Scientist: The target is Group-specific protein: MRYELFSVSGDHITTFESAWRFQEGEQIFVHDDQTKRNFIIIRLTHDVFQQNKHVIRLYCQEKKVYA

The starting antibody Fv, each chain numbered sequentially, is: VH: EVQLVESGGGLVQPGGSLRLSCAASGFTLINSSINWVRQAPGKGLEWVGEIYIFRYSSTTHYAESVKGRFTISRDDSKNSLYLQMNSLKTEDTAVYYCARIPYGSDGGSEGRLGMDPWGQGTTVTVSS VL: DIVMTQTPLSLSVTPGQPASISCKSSQSLLAFFGMHWLNWVLQKPGQSPQRLIYERSPRFSGVPDRFSGSGSGTDFTLKISRVEAEDVGVYYCMQGMDYITFGQGTKLEIK

In silico complex, binder last:
Amino acid sequence: MRYELFSVSGDHITTFESAWRFQEGEQIFVHDDQTKRNFIIIRLTHDVFQQNKHVIRLYCQEKKVYA
Amino acid sequence: EVQLVESGGGLVQPGGSLRLSCAASGFTLINSSINWVRQAPGKGLEWVGEIYIFRYSSTTHYAESVKGRFTISRDDSKNSLYLQMNSLKTEDTAVYYCARIPYGSDGGSEGRLGMDPWGQGTTVTVSS
Amino acid sequence: DIVMTQTPLSLSVTPGQPASISCKSSQSLLAFFGMHWLNWVLQKPGQSPQRLIYERSPRFSGVPDRFSGSGSGTDFTLKISRVEAEDVGVYYCMQGMDYITFGQGTKLEIK
Repeated sequence: MRYELFSVSGDHITTFESAWRFQEGEQIFVHDDQTKRNFIIIRLTHDVFQQNKHVIRLYCQEKKVYA
Repeated sequence: EVQLVESGGGLVQPGGSLRLSCAASGFTLINSSINWVRQAPGKGLEWVGEIYIFRYSSTTHYAESVKGRFTISRDDSKNSLYLQMNSLKTEDTAVYYCARIPYGSDGGSEGRLGMDPWGQGTTVTVSS
Repeated sequence: DIVMTQTPLSLSVTPGQPASISCKSSQSLLAFFGMHWLNWVLQKPGQSPQRLIYERSPRFSGVPDRFSGSGSGTDFTLKISRVEAEDVGVYYCMQGMDYITFGQGTKLEIK
């Protein structure tokens, strides 16, 4: 399944493939070099395009470790 | 009926410790942010910290004024949370509330990201 | 930290007259799909806080329709179209975009 991760403000964070069925409330950690960002899924949408193209969009709150 | 009930408040000397409880009924703690909010006498509401719970995992976050002194923990067997308060100061004197922000589908989409329910509060007095 | 600033801090209103409370945030509270993570709560005298409004505008079940929330970005307003005696208390705005912070509160009284 193709996933697109967005911040709560709607900014794109990353795109990835996974066989896992994510749920609202689930945590996702995004690693970038030596950093680790924690996201909580607030809303999940299924975007279905013609010819079997299916994208799942995850709208997440970031829990900033040093806020 | 969804309910939170705080307990464990009392009188304690500066430098002392106290443990507050927040018992949940009518819902599970899953997919929720449970927040501690305090109110000093005659003052407004101040966020203290949260525990966010998803299934069997949890994360905690704290206001800078209490970081390192306060710890939030869970007891799944009692569907309860604790606020362990150490190195108490007179400025920690307040009524302490616990309150929920639901993130998931528990209870539907109505009131999501809203703060409900609130407990009745428990009073902590830090005085010499 | 997102700072929440309420004005006025105290408001005295004749029964049946409107009331308006302003809440300003130091950062935008605009989220996905045009949602704003701005809540209003009421604390009646001697009681714990109670829910009023979530996501800027929707009322919680049981909240009278004389309460309305509006605004966008950093500027928000709670309006009471006709103040009643049961509306007495302290009103707080709060944000959930980056942890939680509350406004200072607005005390509503009947004169």

All structures and binding effects here are computed predictions, not measurements.

Suppose VH Y52W + VL A31Q + VL W37V are introduced. What happens to binding?

Colleague: VH Y52 hydrogen-bonds to the target's G25 backbone, VL A31 touches target V8, and VL W37 covers target V8, I42 and Q61. Binding probably weakens sharply. No reliable pose emerges, so contacts cannot show which edit matters.

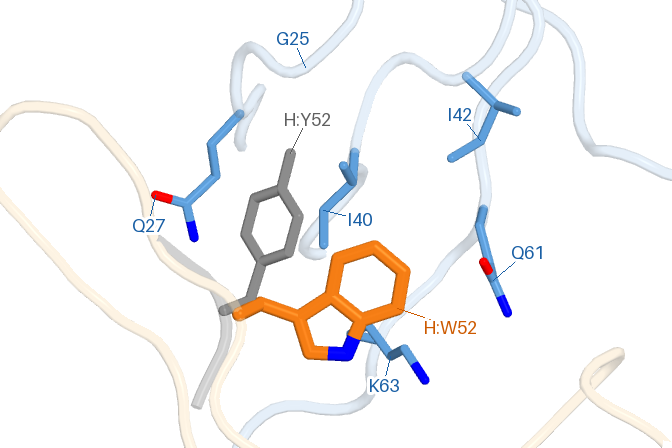
VH Y52W near target G25, Q27 and I40, with the old side chain gray, the new orange and the target blue. Throughout, dashed lines are the polar contacts of just the one model drawn; a bond that most other predictions lack is treated as absent in the text.

Scientist: Does VH Y103P + VL F32L + VL F33Y sacrifice binding strength?

Colleague: VH Y103 in CDR-H3 meets target I40, I42 and Q61, while both CDR-L1 phenylalanines touch target R43 and Y59. Yes, predicted strength falls greatly. The binder has no dependable placement, perhaps because two rings covering hydrophobic surface disappear.

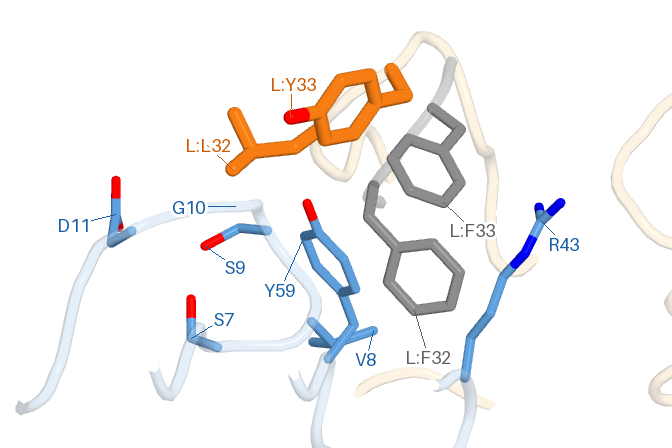
VL F32L + VL F33Y, overlaid on the earlier pose, near target V8, R43 and Y59.

Scientist: Does VH R55Q + VL F33K raise, lower or preserve binding?

Colleague: VH R55 hydrogen-bonds to target Q23, and VL F33 lies against target R43, T45 and Y59. The variant lowers predicted binding. The glutamine has no steady partner, and the lysine loses target R43, plausibly through charge repulsion.

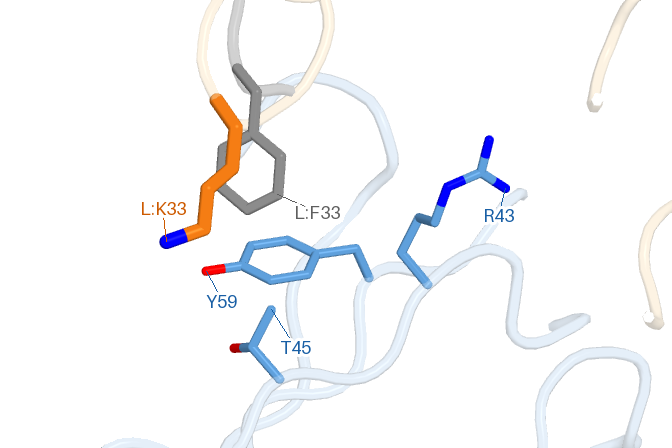
VL F33K beside target R43, T45 and Y59.

Scientist: What follows from VH N31G + VH Y52W?

Colleague: VH N31 in CDR-H1 grazes target E24 and G25; VH Y52 in CDR-H2 contacts target G25, Q27 and I40. Improvement is predicted, making this the incumbent. The glycine makes no lasting contact, while the tryptophan loses the backbone hydrogen bond but covers target I40, I42 and K63. Extra burial may help, though neither edit is isolated.

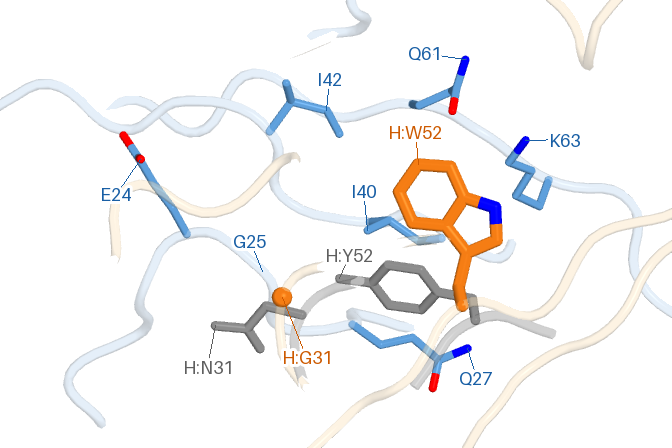
VH N31G + VH Y52W near target G25, I40, I42 and K63.

Scientist: Can VH G31N + VH F54G + VL W37F out-bind the incumbent?

Colleague: VH G31 is free, VH F54 touches target G25, Q27 and I40, and VL W37 meets target Q61. No, it is predicted to fall short. VH N31 gains target G25 and E26, and VL F37 adds target V8, but packing lost at VH positions 52 and 54 may outweigh that.

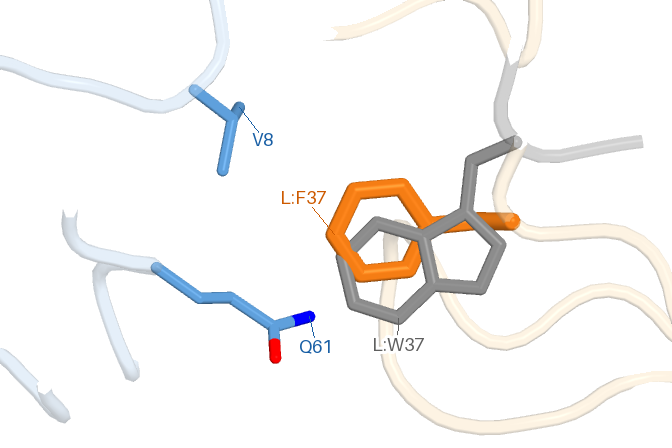
VL W37F beside target V8 and Q61.

Scientist: Would VH G104Y + VH L113Q + VL F33A hurt binding?

Colleague: VH G104 skims target E24, VH L113 rests on target I42, and VL F33 spans target R43, T45 and Y59. Yes, it is predicted to hurt badly. The tyrosine adds little, the glutamine hardly reaches target I42, and the alanine disengages, suggesting lost nonpolar packing.

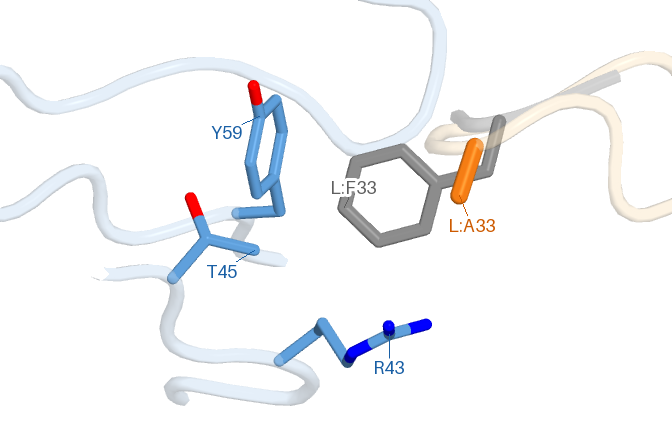
VL F33A near target R43, T45 and Y59.

Scientist: Suppose VH W52Y + VH R112Y + VH L113G go in. What happens?

Colleague: VH W52 and VH L113 both cover target I42, and VH R112 brushes target R43. Binding probably weakens greatly. VH Y52 keeps target I40 and VH Y112 meets target I42 and R43, apparently without compensating for the missing leucine.

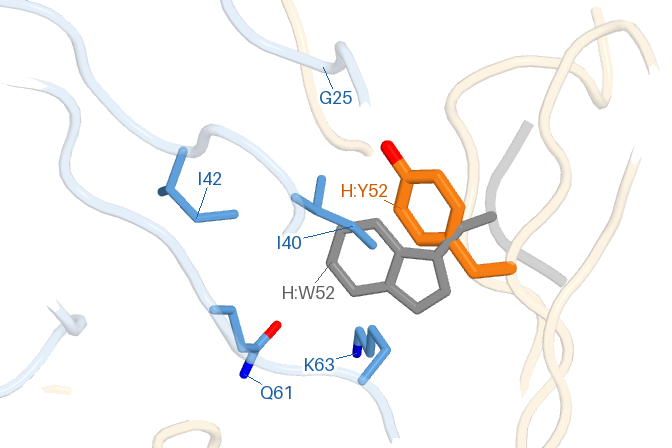
VH W52Y near target I40, I42 and K63.

Scientist: Does VH G31N + VL W37F sacrifice strength?

Colleague: VH G31 has no partner, and VL W37 touches target Q61. Yes, predicted strength drops, even with VH F54 retained. The asparagine gains target G25 and the phenylalanine adds target V8, so contacts do not explain the decline.

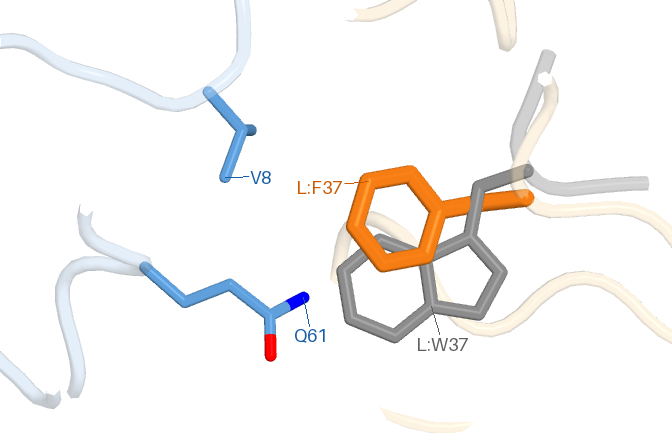
VL W37F with target V8 and Q61.

Scientist: Does VH Y103M + VL L30Y + VL G96L raise, lower or preserve binding?

Colleague: Here VH Y103 touches target G25, VL L30 grazes target S9, and VL G96's backbone hydrogen-bonds to target Q61. Predicted binding is much lower. The methionine adds target I42, the new tyrosine sits free, and the backbone bond survives, leaving the cause unclear.

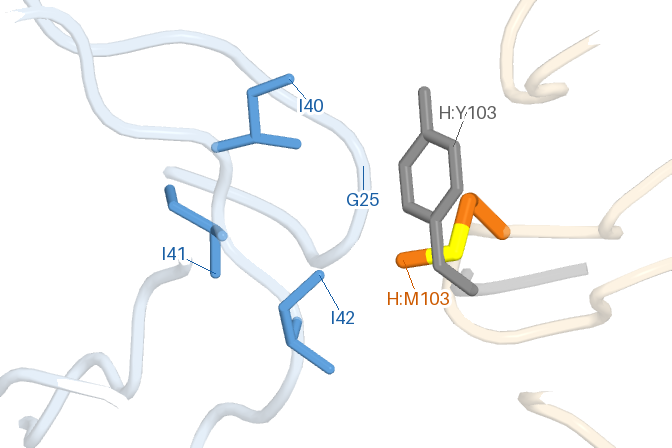
VH Y103M near target G25, I40 and I42.

Scientist: What verdict describes VH L113Q + VL F33G + VL Y99L?

Colleague: VH L113 covers target I42, VL F33 covers target R43, T45 and Y59, and VL Y99 in CDR-L3 hydrogen-bonds to the target's K64 backbone. Decline, predicted to be steep. No convincing complex forms, possibly because several anchors vanish together.

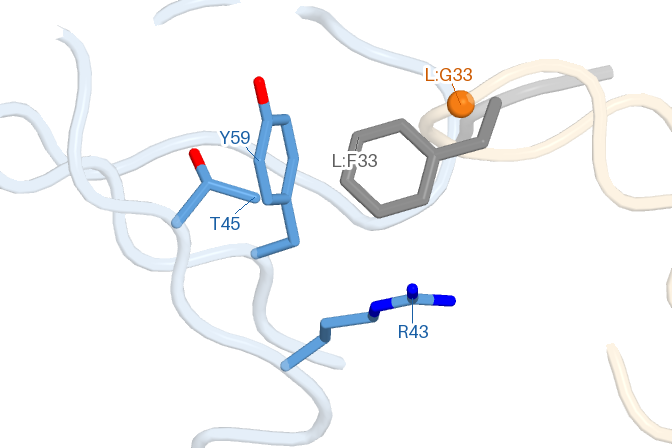
VL F33G near target R43, T45 and Y59.

Scientist: Can VH W52M + VH Y103Q out-bind the incumbent?

Colleague: VH W52 lies on target I40, I42 and K63, and VH Y103 on target G25. No, it likely falls short. The methionine loses target I42 and the glutamine only skims the surface. Flexible chains may fill this space less well than rings.

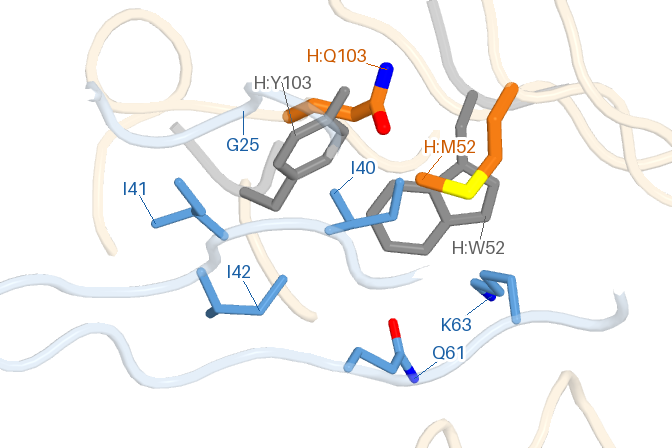
VH W52M + VH Y103Q near target G25, I40, I42 and K63.

Scientist: Would VH F54Q + VL F33V + VL Y99D hurt binding?

Colleague: VH F54 meets target G25, Q27 and I40; VL F33 meets target R43, T45 and Y59; VL Y99 meets target K63 and K64. Yes, it is expected to hurt. The glutamine keeps only target I40, the valine grazes target T45, and the aspartate detaches, so reduced coverage is a likely cause.

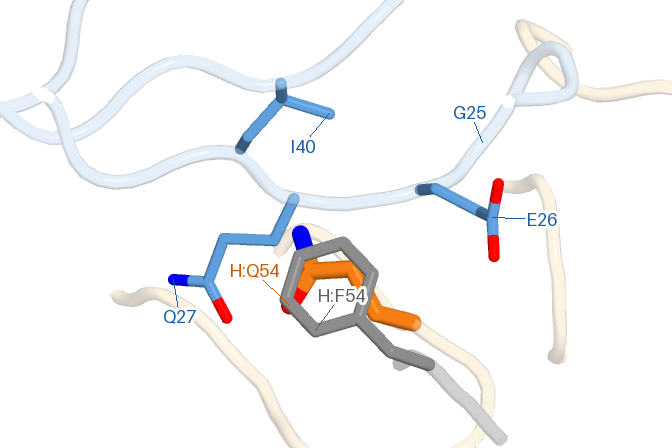
VH F54Q near target G25, Q27 and I40.

Scientist: Suppose the edits are VH G104A + VH L113I + VL Y99F. What happens?

Colleague: The original residues respectively brush target E24, cover target I42 and hydrogen-bond to the target's K64 backbone. Binding probably weakens sharply. The alanine settles against target E24, but the isoleucine makes only glancing contacts and the phenylalanine loses the hydrogen bond. Leucine's shape and tyrosine's hydroxyl may both matter.

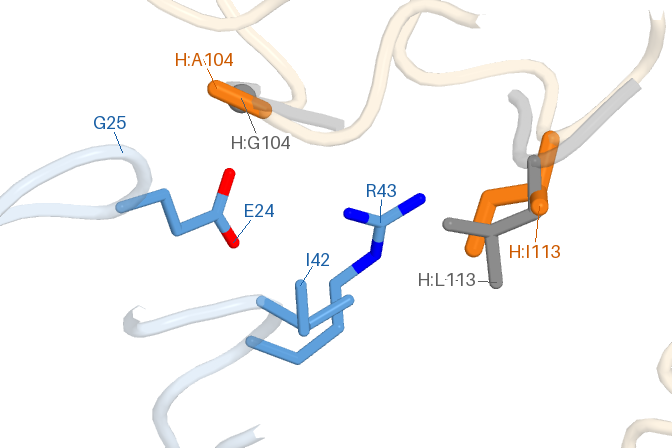
VH G104A + VH L113I near target E24, I42 and R43.

Scientist: Does VH W52Y + VH F54G + VL P58K sacrifice strength?

Colleague: VH W52 covers target I40, I42 and K63, VH F54 covers target G25, Q27 and I40, and VL P58 in CDR-L2 has no steady contact. No, predicted strength improves, and this becomes the incumbent. VH Y52 regains the hydrogen bond to target G25, while the lysine stays unengaged. VH T59 now reaches target Q27 and F29, perhaps because the glycine lets CDR-H2 resettle.

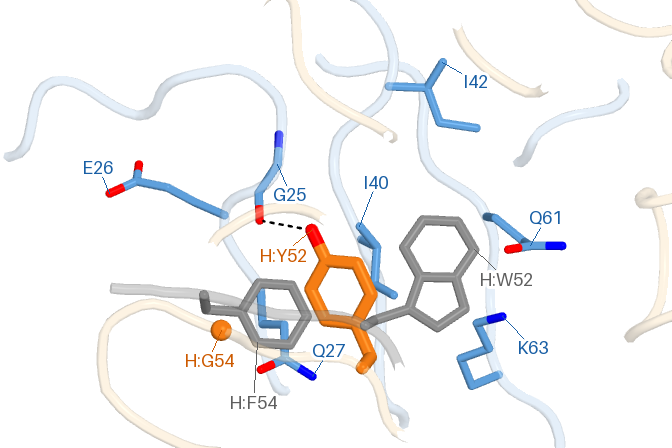
VH W52Y + VH F54G near target G25, Q27 and I40.

Scientist: Does VH Y56H + VL W37F + VL G96F raise, lower or preserve binding?

Colleague: VH Y56 grazes target W20, VL W37 covers target V8, I42 and Q61, and VL G96's backbone bonds to target Q61. The variant raises predicted binding and becomes the incumbent. The histidine is unengaged, VL F37 keeps target V8 and Q61, and VL F96 keeps the backbone bond. VH R112 leaves target R43 and lies against target E24, possibly easing repulsion, though no single edit can be credited.

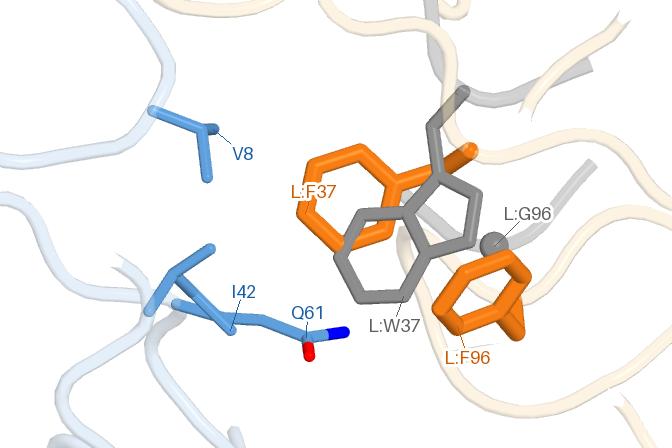
VL W37F + VL G96F near target V8, I42 and Q61.

Scientist: Which variant ranks best overall?

Colleague: This incumbent, predicted to bind far better than the start. It carries VH N31G + VH F54G + VH Y56H + VL W37F + VL P58K + VL G96F: VH: EVQLVESGGGLVQPGGSLRLSCAASGFTLIGSSINWVRQAPGKGLEWVGEIYIGRHSSTTHYAESVKGRFTISRDDSKNSLYLQMNSLKTEDTAVYYCARIPYGSDGGSEGRLGMDPWGQGTTVTVSS VL: DIVMTQTPLSLSVTPGQPASISCKSSQSLLAFFGMHFLNWVLQKPGQSPQRLIYERSKRFSGVPDRFSGSGSGTDFTLKISRVEAEDVGVYYCMQFMDYITFGQGTKLEIK

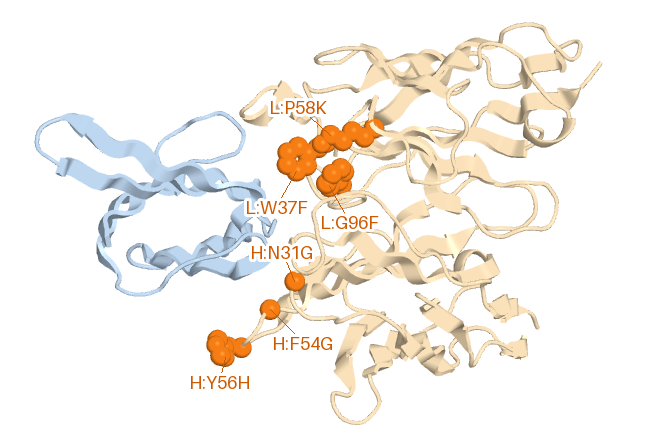
The final complex, with the target pale blue, the binder pale orange and side chains differing from the start as orange spheres.

Scientist: What does this target want from a binder?

Colleague: The predictions favor hydrophobic cover over target V8, I40, I42 and Y59, supplied by aromatic VH Y103, VL F32 and VL F33 and by leucine at VH 113. Around that, they favor polar partners: VH Y52 and VL Y99 hydrogen-bond to the target's backbone, the CDR-L3 backbone holds target Q61, and VH E50 and VH R112 form salt bridges with target K63 and E24 respectively.

They disfavor variants that shrink VL F33 or replace VH Y103, VH L113 or VL Y99, although those edits always come with others. VH Y52W, VH F54G and VL W37F each appear in both better and worse variants, so judge them alongside their accompanying edits.